# Computed Variants of an Antibody Fv Against Lipopolysaccharide Heptosyltransferase 1

The target is lipopolysaccharide heptosyltransferase 1 from Pasteurellaceae, possibly a single domain of it. Enzymes of this family add a heptose sugar to the inner core of bacterial lipopolysaccharide.

Target sequence: MIFFHSTTRDEKHWLEQEWKNLIEKMTALSVQIRLPWGNEKEKARAERLAQGKANVVVLPHLSLTDLAQQIAASQAVVSVDTGLAHLTAALDKPNITLYGATDPKLIGCYGKNQQYLFASNMAEISAEQVFSMLESRLNCCQ

The site combines several kinds of surface. Helical residues Lys25, Ala28, Leu29, Phe131 and Leu138 offer greasy patches with charge at their edges. Loop residues Ser30, Gln32, Ala54, Ser74 and Gln75 are small or polar, and Arg34 adds a positive charge. Several backbone groups are also open to hydrogen bonds.

The binder is an antibody Fv, a heavy-chain and a light-chain variable domain. Each chain is numbered sequentially from its first residue.

Starting binder, heavy chain then light chain: VH: EVQLVESGGGLVQPGGSLRLSCAASGFTFSSYNMVWVRQAPGKGLEWVAFINYKFGLTYYADTMKGRFTISRDNSKNTLYLQMNSLRAEDTAVYYCTRVDEDGIILEVWGQGTLVTVSS VL: DIQMTQSPSSLSASVGDRVTITCSASSSVYDVYWYQQKPGKSPKPWIYRTSNLESGVPSRFSGSGSGTDFTLTISSLQPEDFATYYCQHYNGPRWTFGQGTKVEIK

Modelled complex:
């Protein structure tokens, strides 16, 4: 799976503890998680999320073409509100996009494999909600 | 020293039931995800079922869904497969497997137990 | 579901031959895993994450590939290499195996 954990605005970030909680659940399912990054701050966040987790891989710095190949080979994506969620939708990969301050109907990714969670702020979105949606797709994905 | 030993296989009629057991030793059973894989005589490997160590989550191949139940008893270091409504195509050697701690490799395999479904 | 198709289903080769087994996925995957199974024995992990040899696997084995096309190669076939080889993809929590490739003595 790919986690797009970083975006340009702080209020659009999901809490690092919620990412860590989700990673714990995915680790228990033997799911490999790949973390892309575009700058040193994002790399540092990815490294904190991957710490002590052998199933979590901080990717090398990737071109957009290489990143599209990573998405195409993934089983699913969880993303914050970022342009990379739209790339995932264009590749028709299963994706859950998290919206904390923006109505997904105004900006959202559309497609039959695209889901979203919306709350008035990102702190209200829990790892359990995300996991429940992912588990539904793990049971029905081909 | 790490061992998985399957038992409970045998001859059963179509529509019958069997419960397979897998006794684990030499490792902390409660810390590992476990899998059943089967192999029909002269055929390839087929994944059957998965059970998670931490949350008790279970998943099945589509052809076994609703007929087979994977379970574990961590106090007895034992994995189970309850097989109901057995069909001739369920005839296979059933392997108990341990998933590696931080990965997806089926790293430890038992010797298998043969299930034969025949009238 | 991702289908894993191995080619050939079986092959006959002589000791010292170079052998290549292919594994094709129905859609793009990150990695494949290979297992070796000898007659009457349980499978063994052989190659992980496409190209990494498991402990004790001889260096004449190699794995490669990306996207949908993957290979297992034996550079110089030895008598102990006659077995069935399975490729496998993990789409958590589901394991999908290829149908196997049997390598036999000519």
């Amino acid at each position: 799976m790919i986690f797009f954990h970083s975006t340009t605005r702080d209020e659009k970030h999901w809490l690092e503890q919620e990412w860590k909680n989700l990673i714990e659940k995915m680790t228990a399912l033997s799911v490999q998680i790949r973390l892309p990054w575009g700058n040193e701050k994002e790399k540092a966040r990815a490294e904190r999320l991957a710490q002590g987790k052998a199933n979590v891989v901080v990717l090398p710095h990737l071109s957009l073409t290489d990143l599209a190949q990573q998405i195409a080979a993934s089983q699913a994506v969880v993303s914050v509100d970022t342009g990379l969620a739209h790339l995932t939708a264009a590749l028709d990969k299963p994706n859950i996009t998290l919206y904390g301050a923006t109505d997904p109907k105004l900006i959202g990714c559309y497609g039959k494999n695209q889901q979203y969670l919306f709350a008035s702020n990102m702190a209200e979105i829990s790892a359990e909600q995300v996991f429940s949606m992912l588990e539904s797709r793990l049971n029905c994905c081909q | 020293e790490v061992q998985l030993v399957e038992s409970g296989g045998g001859l059963v009629q179509p529509g019958g039931s069997l419960r397979l057991s897998c006794a684990a030793s030499g490792f902390t059973f409660s810390s590992y995800n476990m899998v059943w894989v089967r192999q029909a005589p002269g055929k390839g490997l087929e994944w059957v079922a998965f059970i998670n160590y931490k949350f008790g989550l279970t998943y099945y191949a589509d052809t076994m869904k609703g007929r087979f139940t994977i379970s574990r008893d961590n106090s007895k270091n034992t994995l189970y497969l309850q097989m109901n409504s057995l069909r001739a195509e369920d005839t296979a050697v059933y392997y108990c497997t341990r998933v590696d701690e931080d990965g997806i490799i089926l790293e430890v395999w038992g010797q298998g137990t043969l299930v034969t479904v025949s009238s | 579901d991702i289908q894993m198709t191995q080619s050939p289903s079986s092959l006959s080769a002589s000791v010292g031959d170079r052998v290549t087994i292919t594994c094709s996925a129905s859609s793009s995957v990150y990695d494949v895993y290979w297992y070796q199974q000898k007659p009457g024995k349980s499978p063994k992990p052989w190659i992980y994450r496409t190209s990494n040899l498991e402990s004790g696997v001889p260096s004449r084995f190699s794995g490669s590939g990306s996207g949908t096309d993957f290979t297992l190669t034996i550079s110089s076939l030895q008598p102990e290499d006659f077995a069935t080889y399975y490729c496998q993809h993990y789409n958590g929590p589901r394991w999908t195996f290829g149908q196997g490739t049997k390598v036999e003595i000519k």

At the start, heavy-chain CDR2 covers the target's Ala28 and Leu29, while the light chain reaches Arg34, Ala73, Gln75 and Leu138. Each variant below is compared with the baseline, the best design so far, and replaces it only if predicted to be better. Every structure and every binding effect here is computed, not measured, and may be mistaken.

## 1. Heavy-chain Asn33→Pro/Leu57→Ile/Asp102→Phe

This variant carries three heavy-chain mutations. In the baseline, Asn33 in CDR1 hydrogen-bonds to the backbone of target Ala28 and to Ser30. Leu57 in CDR2 packs against target Leu29 and Phe131, and Asp102 in CDR3 lies against Ala54.

Engineered into the baseline, the triple mutation is predicted to loosen binding to the target greatly, so the baseline stands. The model settles on no reliable arrangement, and no new contacts can be read. One likely contributor is Pro33, whose nonpolar side chain cannot replace the hydrogen bonds of Asn, but the three changes are not separated.

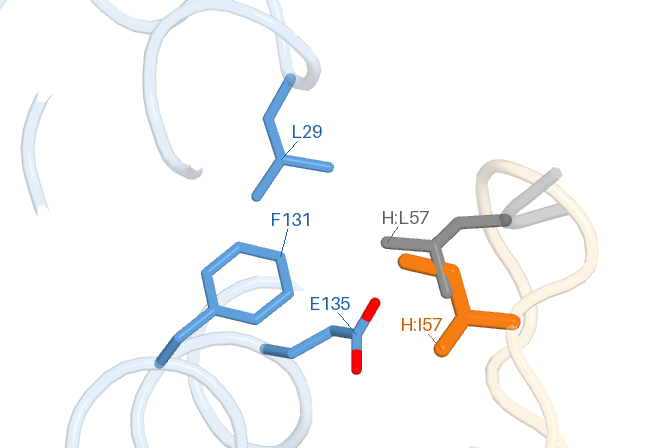
Close-up of heavy-chain Leu57→Ile near target Leu29, Phe131 and Glu135, with the old side chain in gray, the new one in orange and the target's residues in blue. Only one of the repeated predictions is pictured each time, with dashes for its possible hydrogen bonds; the description keeps to bonds found in a majority of the models.

## 2. Light-chain Tyr30→Asn

Light-chain Tyr30 sits in CDR1. Its ring packs against target Arg34, Gln70, Ala73 and Ser74, and its side chain hydrogen-bonds to the backbone of Gln70. The mutation puts a shorter, polar side chain there.

In this binder, Tyr30→Asn is predicted to reduce binding sharply, and the baseline is unchanged. The variant has no dependable modelled pose. Asn can still form hydrogen bonds, so the loss of the broad aromatic ring is the likelier reason.

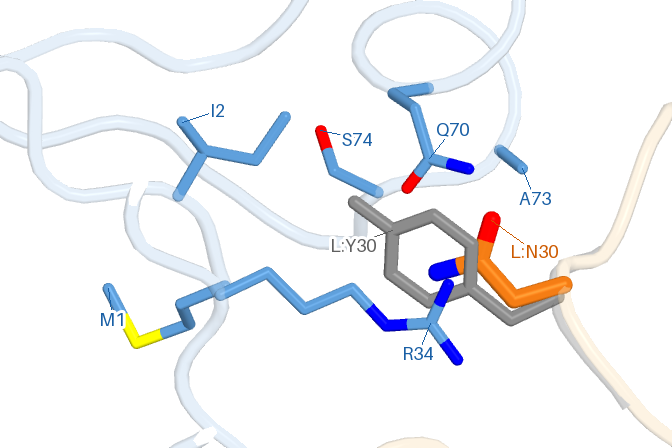
Close-up of light-chain Tyr30→Asn, laid onto the earlier design's pose, with target Met1, Ile2, Arg34, Gln70, Ala73 and Ser74.

## 3. Heavy-chain Leu57→Phe/Asp102→Gly

Two heavy-chain positions change together. Leu57 packs against target Leu29 and Phe131, and Asp102 touches Ala54. The first mutation enlarges a greasy side chain, while the second removes a side chain altogether.

Binding of this binder to the target, given Leu57→Phe/Asp102→Gly, is predicted to drop a long way. The baseline remains in place. The computed complex is too uncertain to show what either new residue touches. Phe may be too bulky for the space Leu fills, but Gly102 could equally be responsible, and the pair cannot be untangled.

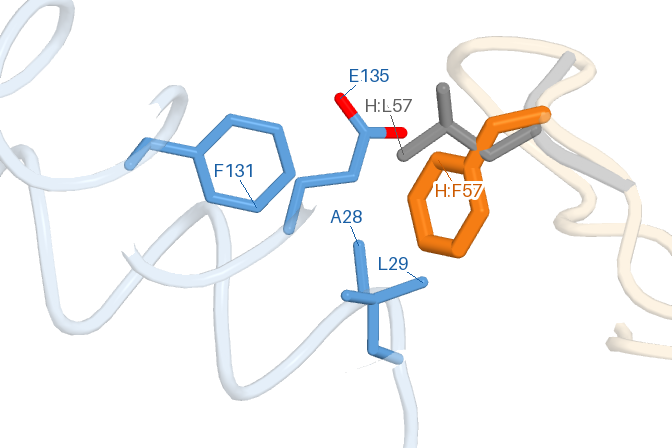
Close-up of heavy-chain Leu57→Phe, laid onto the earlier design's pose, with target Ala28, Leu29, Phe131 and Glu135.

## 4. Heavy-chain Glu101→Lys/Asp102→Gly with light-chain Arg94→Pro

This variant changes both chains. Heavy-chain Glu101 has no steady contact with the target, and its neighbour Asp102 packs on target Ala54. Light-chain Arg94, in CDR3, hydrogen-bonds through its side chain to the backbone of target Leu138 and Asn139.

In the model, the three mutations render the binder much less sticky toward the target, and the baseline is kept. No interface is predicted with confidence. Pro94 lacks the polar, charged group that Arg uses for its hydrogen bonds, which may explain part of the loss. The shares of Lys101 and Gly102 remain unknown.

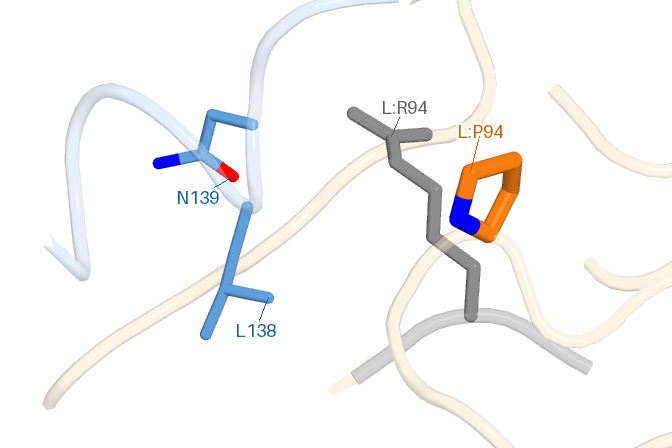
Close-up of light-chain Arg94→Pro with target Leu138 and Asn139.

## 5. Heavy-chain Lys54→Arg

Heavy-chain Lys54, in CDR2, forms a salt bridge with target Glu24 and packs against Ala28. Arg keeps the positive charge but has a larger head group.

Should Lys54→Arg be adopted, the target is expected to be held far more weakly, so Lys54 stays in the baseline. The model gives no clear placement for Arg54. Since the charge is conserved, its loss cannot be the reason; the greater size of Arg may be, though the contacts do not show it.

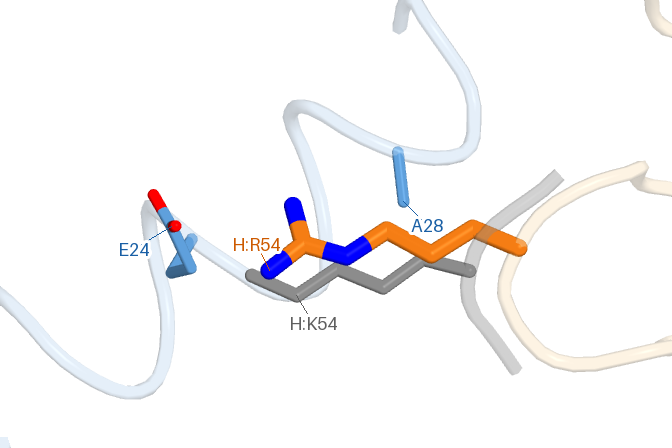
Close-up of heavy-chain Lys54→Arg with target Glu24 and Ala28.

## 6. Heavy-chain Tyr53→Phe/Phe55→Gly with light-chain Pro93→Asp

Heavy-chain Tyr53 and Phe55 are near neighbours in CDR2. Tyr53 packs on target Ala28, and Phe55 on Lys25 and Ala28. Light-chain Pro93, in CDR3, rests against target Leu138. Here Tyr53 loses its hydroxyl, Phe55 its whole side chain, and Pro93 gives way to a negative charge.

Engineered into the baseline, this combination is predicted to loosen binding greatly, and it is not carried forward. Its modelled interface cannot be trusted in detail. Losing the Phe55 ring and placing a charge beside Leu138 both look unfavourable, but neither effect is isolated.

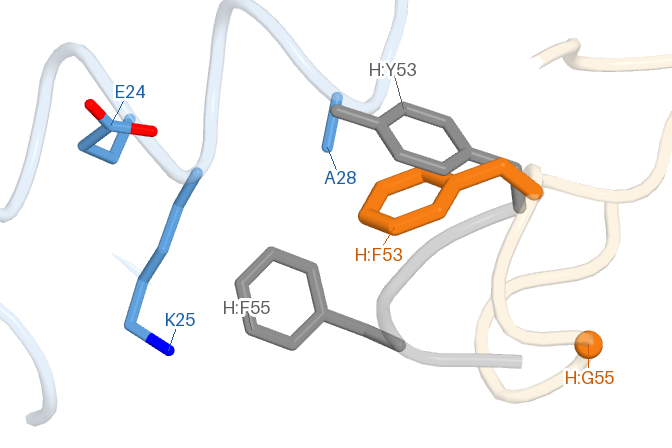
Close-up of heavy-chain Tyr53→Phe and Phe55→Gly, laid onto the earlier design's pose, with target Glu24, Lys25 and Ala28.

## 7. Heavy-chain Tyr59→Phe

Heavy-chain Tyr59 lies in CDR2, where it packs against target Asn139. The mutation removes only the hydroxyl and keeps the aromatic ring.

In this binder, Tyr59→Phe is predicted to boost binding plainly, and the variant becomes the new baseline. Phe59 still packs on Asn139 and now also touches target Leu29 and Leu138. The likely reason is that a less polar ring suits these two greasy neighbours better.

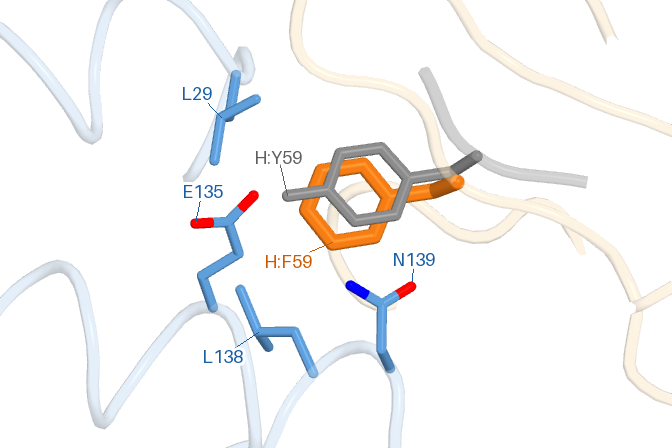
Close-up of heavy-chain Tyr59→Phe with target Leu29, Glu135, Leu138 and Asn139.

## 8. Heavy-chain Phe55→Ser

Heavy-chain Phe55 packs on target Lys25 and Ala28. Here it alone is mutated, to a small polar residue, in a baseline that now carries Phe59.

Binding of this binder to the target, given Phe55→Ser, is predicted to drop severely, and Phe55 is retained. The binder shifts on the target. Ser55 hydrogen-bonds to target Glu135, but Lys54 loses its salt bridge with Glu24, Phe50 moves from Leu29 to Ser30, and Leu57 leaves Phe131 for Asn139. One new hydrogen bond probably does not repay the loss of a large aromatic side chain.

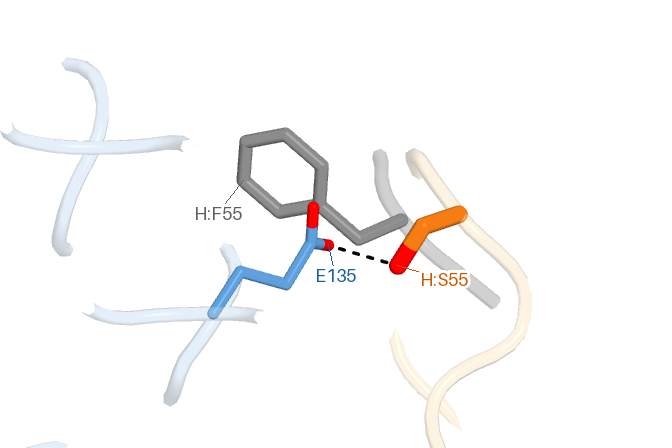
Close-up of heavy-chain Phe55→Ser with target Glu135, the old binder laid onto the new pose.

## 9. Light-chain Ser28→Met/Pro93→Leu

Both mutations are in the light chain. Ser28, in CDR1, packs on target Ala73, and Pro93, in CDR3, packs on Leu138. Each is replaced by a larger, flexible, nonpolar residue.

In the model, Ser28→Met/Pro93→Leu renders the binder far less sticky toward the target, and the baseline holds. The predicted pose is too unsure to yield contacts. Greasiness alone evidently does not secure a good prediction here, but which mutation does the harm is unclear.

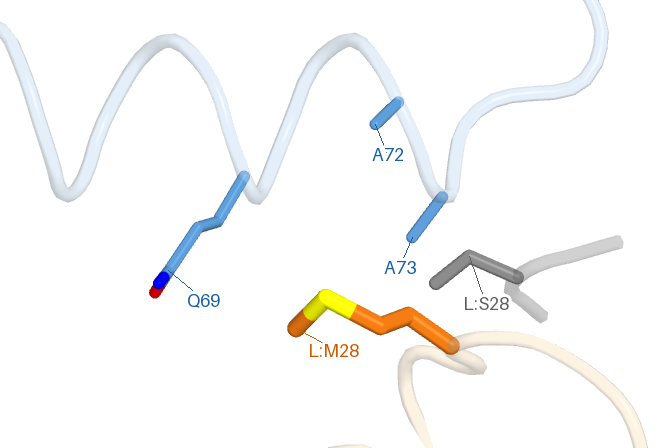
Close-up of light-chain Ser28→Met with target Gln69, Ala72 and Ala73.

## 10. Heavy-chain Asn52→Met with light-chain Ser28→Trp/Pro93→Met

Heavy-chain Asn52, in CDR2, hydrogen-bonds through its side chain to the backbone of target Ala28 and packs on Leu29. The variant replaces it with Met, and also changes light-chain Ser28, beside target Ala73, to Trp and Pro93, beside Leu138, to Met.

Should these three mutations be adopted, the target is expected to be held far more weakly, and none is kept. Again no firm pose emerges. Met52 cannot make the hydrogen bond that Asn52 makes, a plausible part of the loss, though the two light-chain changes may matter as much.

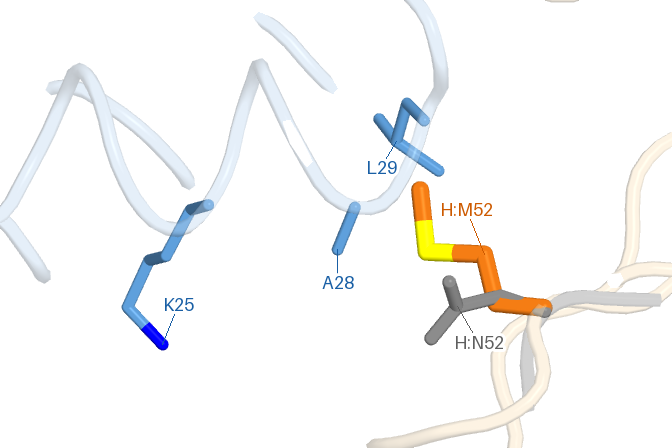
Close-up of heavy-chain Asn52→Met, laid onto the earlier design's pose, with target Lys25, Ala28 and Leu29.

## 11. Heavy-chain Phe59→Met with light-chain Ser28→Pro

Heavy-chain Phe59, now part of the baseline, packs on target Leu29, Leu138 and Asn139. Met is also nonpolar but has no ring. Light-chain Ser28, next to target Ala73, becomes the rigid residue Pro.

Engineered into the baseline, the pair is predicted to loosen binding greatly, so Phe59 and Ser28 both remain. The model offers no reliable contacts for either new residue. Losing the aromatic ring at position 59 may contribute, but Pro28 could be the cause instead.

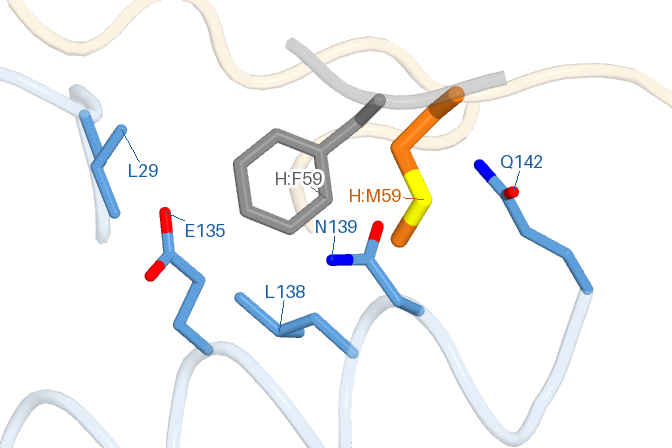
Close-up of heavy-chain Phe59→Met with target Leu29, Glu135, Leu138, Asn139 and Gln142.

## 12. Heavy-chain Phe55→Trp/Asp102→Phe with light-chain Asn91→Trp

All three mutations introduce large aromatic residues. Heavy-chain Phe55 packs on target Lys25 and Ala28, while Asp102 makes only marginal contact with Gln32. Light-chain Asn91, in CDR3, hydrogen-bonds to Gln75 and packs on it.

In this binder, the triple mutation is predicted to boost binding plainly, and it becomes the new baseline. Trp55 keeps its contacts and adds target Phe131. Phe102 packs on Ala54, and its backbone hydrogen-bonds to Gln32. Trp91 packs on Ser74 and Gln75, with a side-chain hydrogen bond to the backbone of Ala73. The larger aromatic surface probably outweighs several lost polar contacts, including the Lys54 salt bridge with Glu24. The three contributions are not separated.

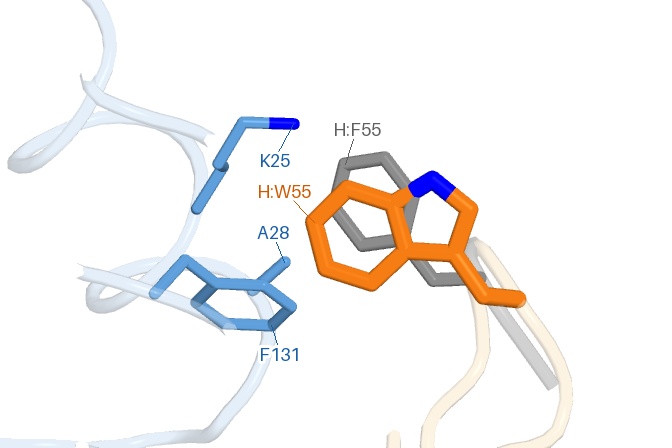
Close-up of heavy-chain Phe55→Trp with target Lys25, Ala28 and Phe131.

## 13. Heavy-chain Leu57→Tyr

Heavy-chain Leu57 now packs on target Leu29, Phe131 and Glu135. The mutation swaps it, alone, for a larger aromatic residue with a hydroxyl.

Binding of this binder to the target, given Leu57→Tyr, is predicted to drop plainly, and Leu57 stays. Tyr57 still touches Leu29 and Phe131 but not Glu135. Lys54 regains its salt bridge with Glu24, yet Trp55 loses Phe131 and light-chain Pro93 loses Leu138. The bulkier Tyr probably disturbs its neighbours' packing.

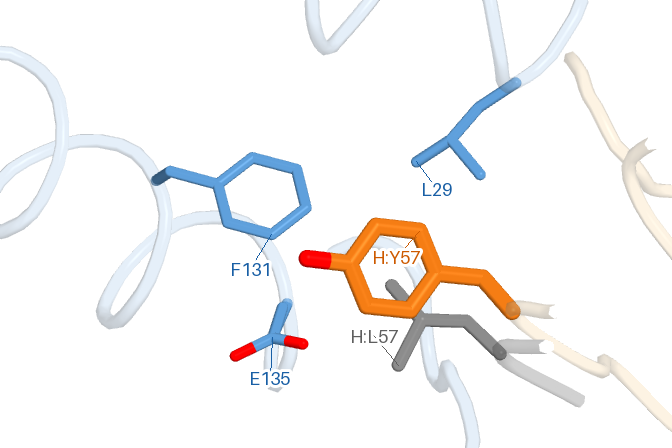
Close-up of heavy-chain Leu57→Tyr with target Leu29, Phe131 and Glu135.

## 14. Light-chain Tyr30→Phe/Tyr90→Phe

Two light-chain tyrosines lose their hydroxyls. Tyr30 packs on target Arg34, Gln70, Ala73 and Ser74 and hydrogen-bonds to the backbone of Gln70. Tyr90, in CDR3, packs on Ser30 and hydrogen-bonds to its backbone.

In the model, Tyr30→Phe/Tyr90→Phe renders the binder plainly stickier toward the target, and the double variant becomes the baseline. Phe30 keeps its packing and adds target Ile2; Phe90 packs on Ser30 and Gln32. Both side-chain hydrogen bonds disappear, so the rings' packing probably matters more than the hydroxyls, at least for the pair together.

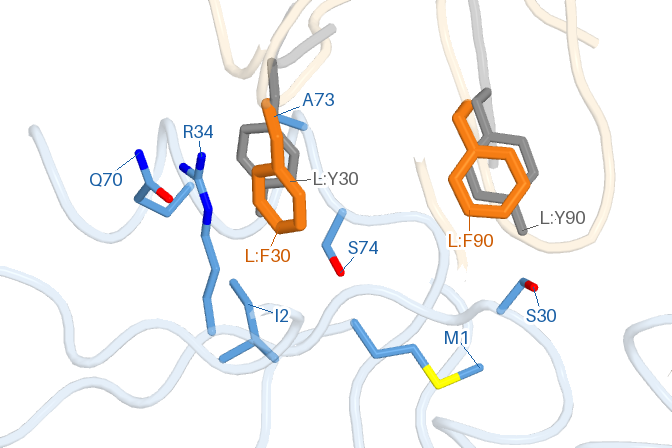
Close-up of light-chain Tyr30→Phe and Tyr90→Phe with target Met1, Ile2, Ser30, Arg34, Gln70, Ala73 and Ser74.

## 15. Light-chain Ser28→Asp

Light-chain Ser28 packs on target Ala72 and Ala73. The mutation is made alone and introduces a negative charge on a slightly larger side chain.

Should Ser28→Asp be adopted, the target is expected to be held about equally tightly, so the baseline is left as it is. Asp28 still packs on Ala73 but no longer on Ala72. It gains no charged partner, which probably explains why the charge brings no benefit.

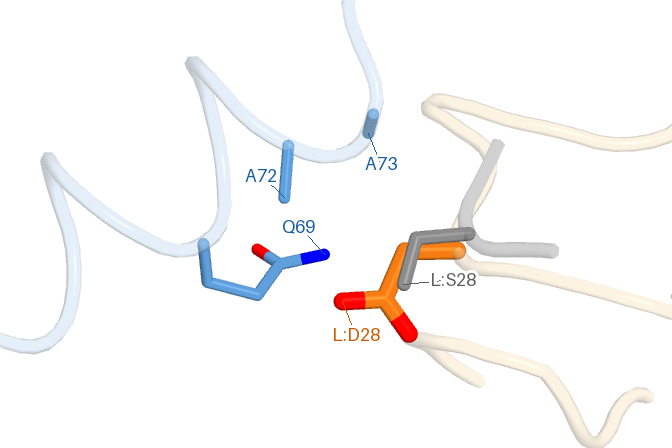
Close-up of light-chain Ser28→Asp with target Gln69, Ala72 and Ala73.

## The final design

The best design is the baseline set by the light-chain Tyr30→Phe/Tyr90→Phe variant. It also carries heavy-chain Phe55→Trp, Tyr59→Phe and Asp102→Phe, and light-chain Asn91→Trp. It is predicted to bind far more strongly than the starting binder, through a confidently modelled interface.

Final binder, heavy chain then light chain: VH: EVQLVESGGGLVQPGGSLRLSCAASGFTFSSYNMVWVRQAPGKGLEWVAFINYKWGLTFYADTMKGRFTISRDNSKNTLYLQMNSLRAEDTAVYYCTRVDEFGIILEVWGQGTLVTVSS VL: DIQMTQSPSSLSASVGDRVTITCSASSSVFDVYWYQQKPGKSPKPWIYRTSNLESGVPSRFSGSGSGTDFTLTISSLQPEDFATYYCQHFWGPRWTFGQGTKVEIK

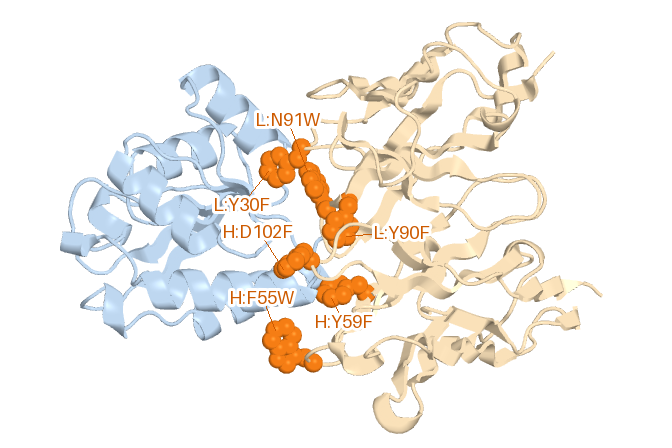
The whole final complex, with the target in pale blue, the binder in pale orange and the side chains that differ from the start shown as orange spheres.

## What this target wants from a binder

The predictions favor aromatic side chains over the target's greasy patches. Heavy-chain position 59 gives the cleanest case: Phe alone improves on Tyr beside Leu138 and Asn139. Position 55 needs a large ring near Lys25 and Ala28; Ser alone fails there, while Trp succeeds in company. Light-chain position 30 also needs a ring, since Asn alone fails and Phe is accepted alongside Phe90. Trp91 and heavy-chain Phe102 belong to a successful combination, but their separate worth is unknown, and Phe102 also appears in a failed one.

Bigger is not always better. Leu is the safest choice at heavy-chain position 57, where Tyr alone weakens predicted binding and Ile and Phe fail in combinations. Lys54 should not become Arg. Heavy-chain Asn33 and Asn52 are best kept for their side-chain hydrogen bonds to the Ala28 backbone, though their replacements are tested only with other changes.

On the light chain, position 28 tolerates Asp without gain, while Met, Trp and Pro appear only in failed combinations. Pro93 is prudent to keep beside Leu138, as Asp, Leu and Met all occur in poor variants, never alone. Arg94 likewise merits caution. In short, the predictions favor broad aromatic packing, a few well-placed polar side chains, and restraint where the fit already looks close.